Researcher: The target is the C-terminal domain-containing Tn7 transposition protein TnsD from Clostridia: MTNRFPSIYDDETVYSWFCRYLVNSGIWREHEIAKELFVNSTNVISKLFIGNINKDTENNIEKVISIENLLKHHTMFYVYTGYCSNDYANEFLYNLKTDCYKTELNIRRPRSENRQLKYCPMCIIEDRKKYGEAYWHNIHQIRMLPICPIHKCKLHNSEIRYIGYGRVREKLSPLEMMNLNFDVEYNTNEMLDKIVEYAIDRYYKQDIKDIGIDYLSIRKENWGLRSNIISFYKRYWY

The starting design is a 72-residue minibinder: MMSDEEFDELYEKVMKKLFKVIEKANKKKWKKLEELIELFLEAQALEIFGDDEKIREILEEILKAVDELDKS

Where do they meet?

Modeller: The binder's first two helices cover a surface that includes target Y80, Y83, R108, R143, M144, M191, I195, Y198 and R202. Here, residues numbered up to 72 are the binder's, and higher ones the target's. All structures and outcomes are computed predictions, with no binding measured.

Researcher: Each candidate is compared with the best so far, the parent sequence. What does A45S do?

Modeller: It is more likely to bind, by the model, and is carried forward. Like alanine, this second-helix serine lies against target Y83, but it adds a hydrogen bond to the V79 backbone, which probably explains the gain.

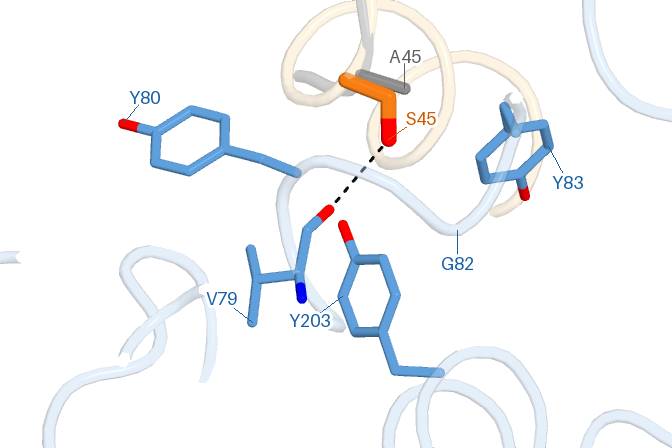
A45S near target V79 and Y83, with the old side chain gray, the new one orange and target residues blue. Dashes in these pictures mark polar contacts in a single prediction; only those that persist from model to model count as bonds in the text.

Researcher: What about W30L, E34G and G50F?

Modeller: That candidate is far inferior by the score. W30 covers target M191, K194 and I195, whereas leucine makes no lasting contact. Glycine gives up Y198 and may loosen the second helix, loop residue F50 finds no steady partner, and the binder shifts. No single replacement can be blamed.

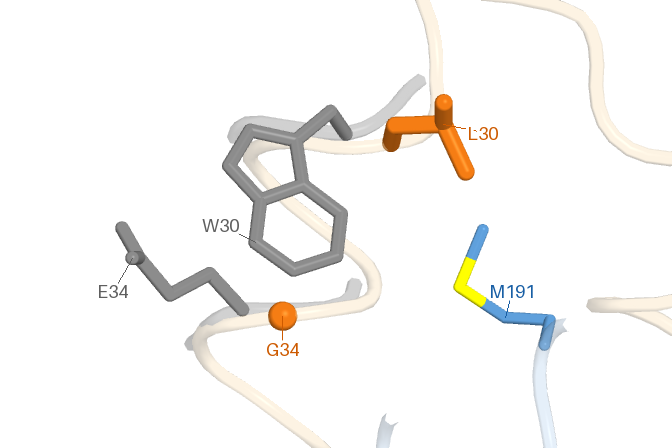
W30L and E34G with target M191.

Researcher: And F49S?

Modeller: The score is essentially level, so the parent sequence stays. Phenylalanine rests against target C84 and Y88, while serine only grazes Y88. The ring apparently contributes little.

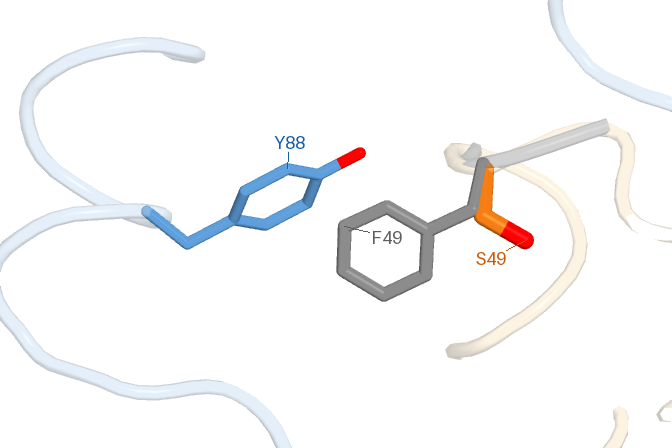
F49S beside target Y88.

Researcher: How do E34K, L41W and E53D fare?

Modeller: They are expected to enhance affinity, and all three are kept. Tryptophan, midway along the second helix, retains leucine's contacts with target Y83, A199 and Y203, reaches L145 and Y198, and hydrogen-bonds to the R143 backbone. K34 still touches Y198, and position 53 remains free. Binder E38 loses its salt bridge to R202. Better filling by tryptophan is a plausible cause, though it isn't tested alone.

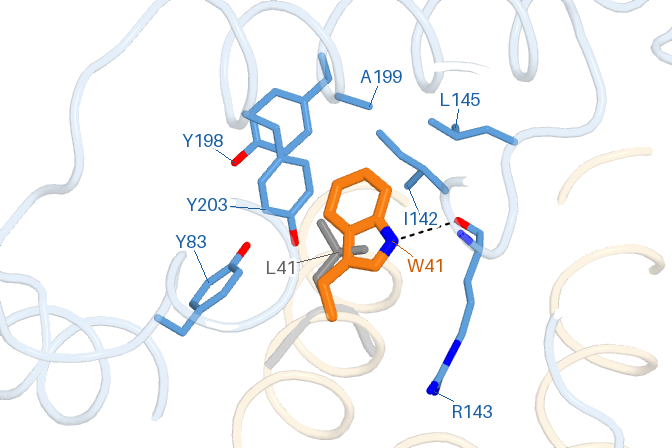
L41W among target Y83, R143, L145, Y198, A199 and Y203.

Researcher: What happens with F7Y, E47T and K54E?

Modeller: By the model, this candidate is less likely to bind. Threonine keeps the backbone hydrogen bond with target R108 but loses glutamate's hydrogen bond to Y80 and salt bridge to R143. Y7, in the first helix, adds a bond to the R108 backbone, and position 54 stays marginal. I suspect the missing glutamate, but the three are confounded.

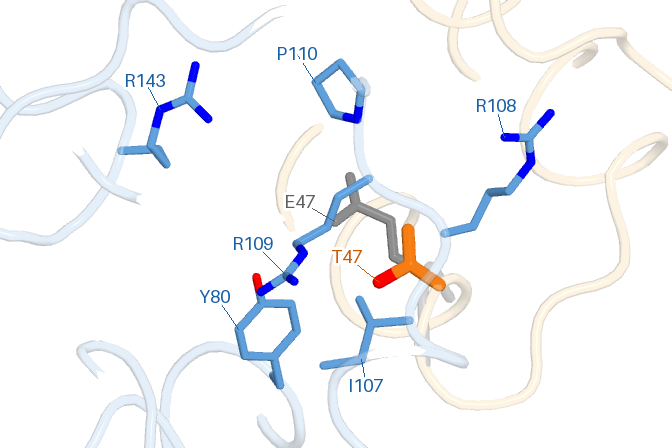
E47T near target Y80, R108 and R143.

Researcher: And W30Y, I37V and E38D?

Modeller: The combination is superior by the score and becomes the parent sequence. Aspartate hydrogen-bonds to both target Y83 and Y198 and restores the R202 salt bridge. Tyrosine still covers M191, K194 and I195, while position 37 trades I195 for M144. W41 loses its backbone bond but gains M144. The shorter acid may suit its polar partners better, though the credit cannot be divided.

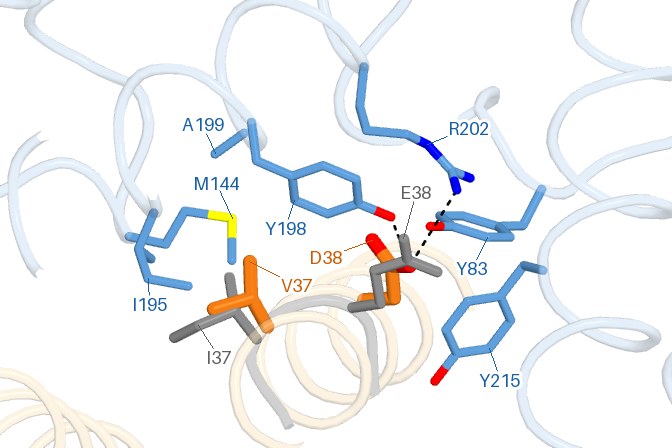
E38D and I37V with target Y83, M144, Y198 and R202.

Researcher: What follows from M2L, Q44Y and I48A?

Modeller: They are expected to reduce affinity. Alanine is too short to fill isoleucine's place against target Y80 and F92. Y44 keeps R143 and gains M144, but loses glutamine's contacts with V79 and Y80. Position 2 is free either way. The binder moves, perhaps because two second-helix contacts with Y80 weaken together.

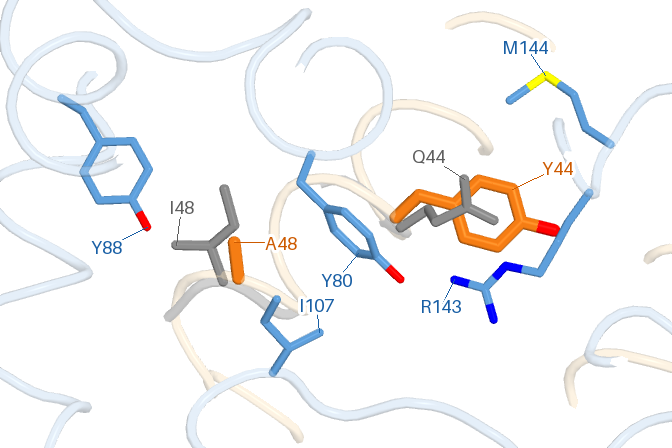
I48A and Q44Y near target Y80, R143 and M144.

Researcher: How does F49S do in this parent sequence?

Modeller: It is about as likely to bind, by the model, and isn't kept. Serine again gives up target C84 and most of the Y88 contact, so the ring looks dispensable in both backgrounds.

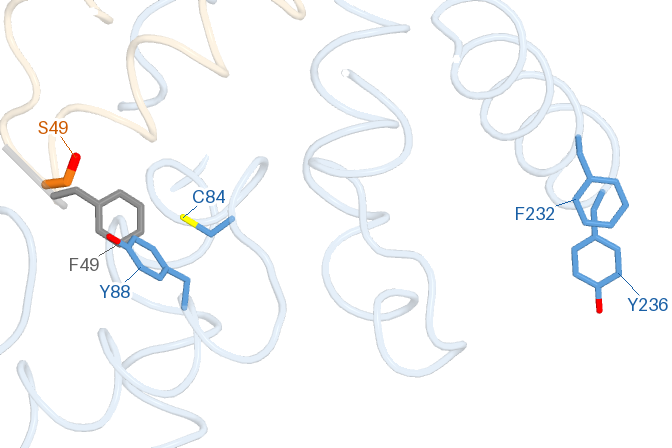
F49S near target C84 and Y88.

Researcher: And E12M?

Modeller: Expected affinity is much the same. Neither side chain at this first-helix position holds a target contact, so the extra hydrophobicity seems to go unused.

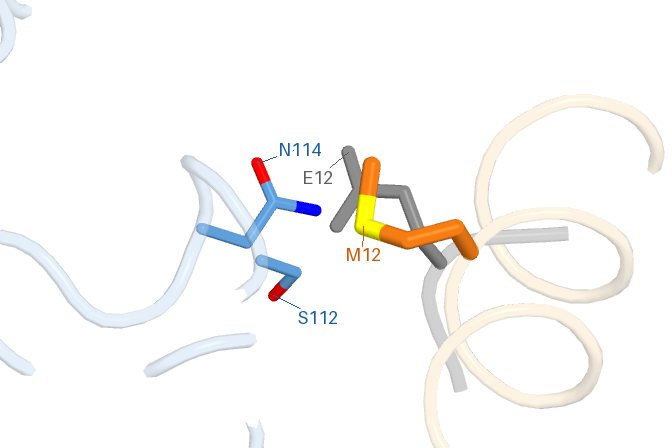
E12M near target S112 and N114.

Researcher: What about S3E, D38L and K54F?

Modeller: This candidate is much less likely to bind, by the model. Leucine touches target Y83 but cannot make aspartate's hydrogen bonds or salt bridge. E3, near the binder's N-terminus, has no steady partner, and the binder shifts. In the third helix, F54 gains Y215, R226 and I229, yet the set as a whole loses.

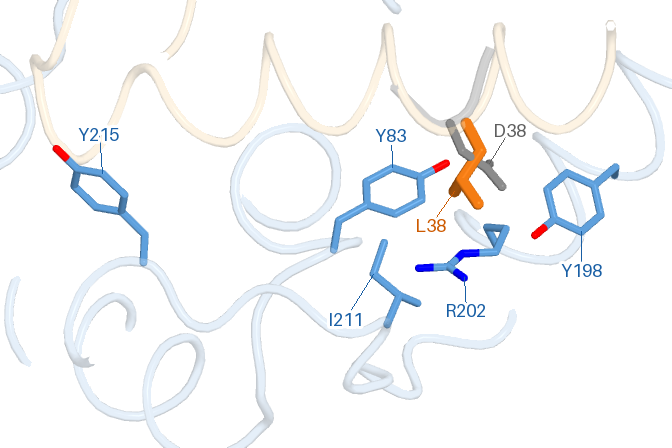
D38L near target Y83, Y198 and R202.

Researcher: What does E35A do?

Modeller: The score hardly moves. Neither glutamate nor alanine engages the target from this second-helix position, so there seems little to lose.

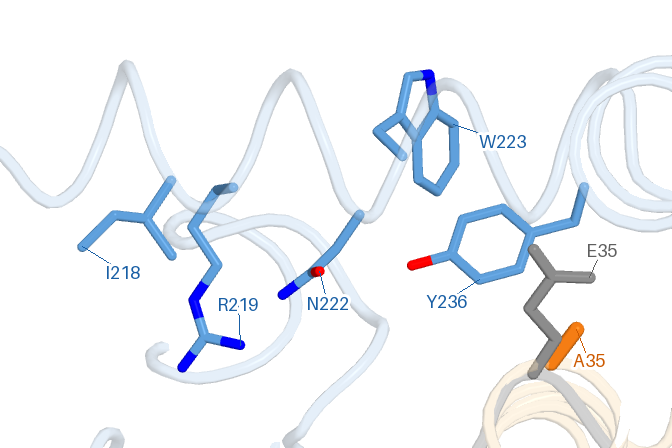
E35A near target I218, N222 and W223.

Researcher: And D38I?

Modeller: It is expected to reduce affinity sharply. Isoleucine still lies against target Y83 and Y198, but both hydrogen bonds and the R202 salt bridge disappear. As a lone replacement, it suggests that two hydroxyls and a positive charge need a polar partner, and that nonpolar contact is no substitute.

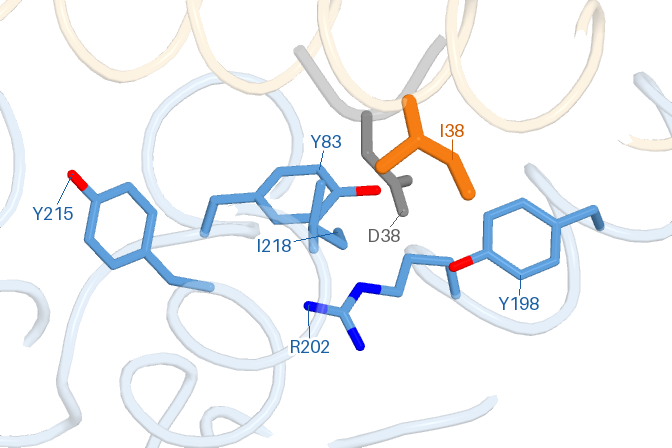
D38I with target Y83, Y198 and R202.

Researcher: How does Y30K compare?

Modeller: It is inferior by the score. Lysine still reaches target M191 and K194 but loses I195, and binder D38 loses its salt bridge. A broad ring probably covers this patch better than a flexible chain, whose charge may also clash with K194.

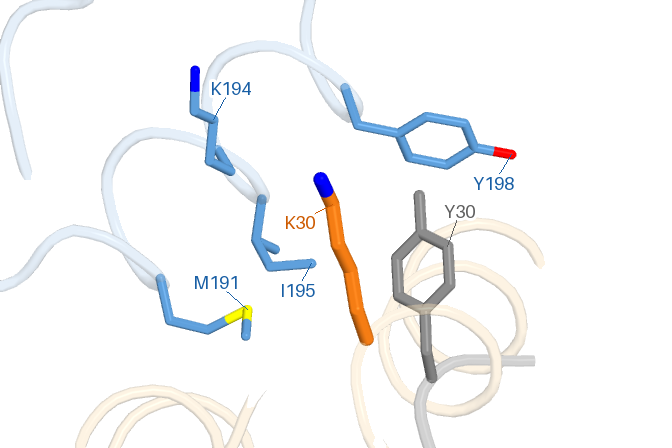
Y30K beside target M191, K194 and I195.

Researcher: And E42V?

Modeller: The model finds it about equally likely to bind, so glutamate stays. Valine gives up a hydrogen bond to target Y215 and a salt bridge to R219, keeps Y83 and gains Y233. Either those polar bonds are worth little, or the new packing offsets them.

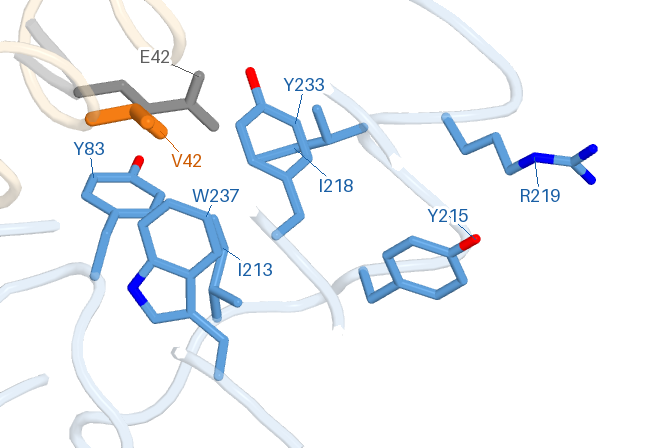
E42V among target Y83, Y215, R219 and Y233.

Researcher: What about E35D, E42A and G50N?

Modeller: Together they are expected to reduce affinity. Alanine loses the bonds to target Y215 and R219 while touching Y83 and Y233. D35 gains I218 and a hydrogen bond to N222, and N50 meets R108. Valine loses those same bonds without penalty, so the contacts don't readily explain the decline.

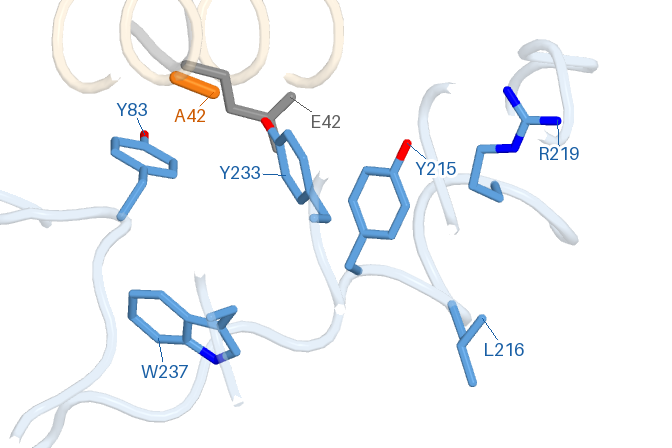
E42A near target Y83, Y215, R219 and Y233.

Researcher: And E35Q, D38V and D52N?

Modeller: By the score, that candidate is greatly inferior. Valine touches target Y83 and Y198 but forfeits both hydrogen bonds and the R202 salt bridge. Q35 gains I218 and a bond to N222, and N52, in the third helix, settles against R108. The resemblance to D38I makes position 38 the likely cause.

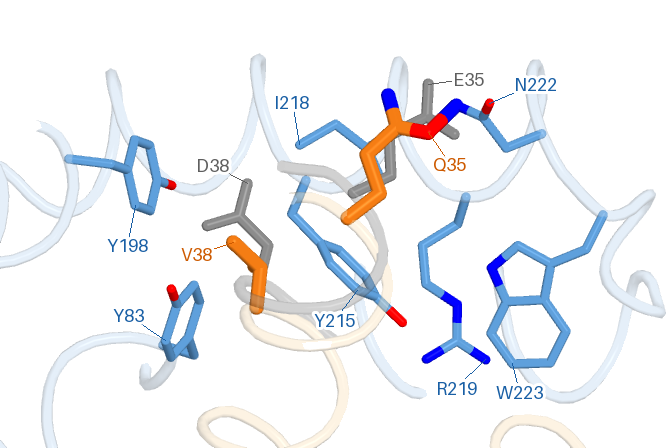
D38V and E35Q with target Y83, Y198, I218 and N222.

Researcher: Which design is best overall?

Modeller: The one carrying W30Y, E34K, I37V, E38D, L41W, A45S and E53D. It is far superior to the start by the score, and its interface is predicted with confidence: MMSDEEFDELYEKVMKKLFKVIEKANKKKYKKLKELVDLFWEAQSLEIFGDDDKIREILEEILKAVDELDKS

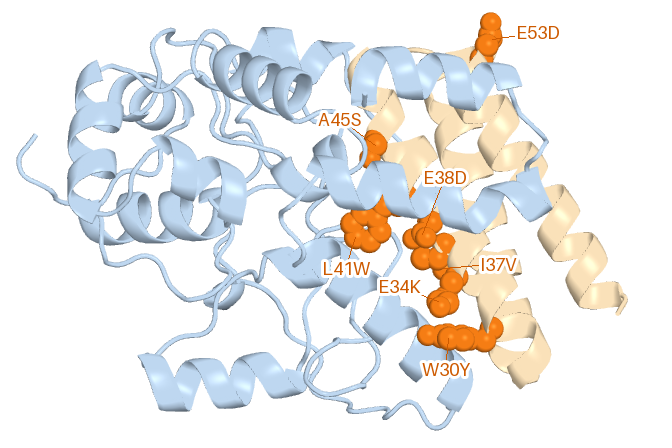
The final complex, with the target pale blue, the binder pale orange and the changed side chains as orange spheres.

Researcher: What does this target want from a binder?

Modeller: The predictions favor a second helix that combines polar bonds with close packing. The clearest preference is an acid at binder position 38, facing target Y83, Y198 and R202. They also favor an aromatic ring at 30 over M191 and I195, and serine at 45 beside Y83, although its V79 bond is not evident in the final model.

From grouped replacements, and so less certainly, they favor tryptophan at 41, glutamine at 44 and isoleucine at 48 against Y80, and glutamate at 47 for R143. The first helix adds F19 and I22 against the hydrophobic surface around L192, though neither is varied. Positions 12, 35, 42 and 49 each tolerate a single replacement. The predictions argue against lysine at 30 and, most strongly, against a hydrophobic side chain at 38.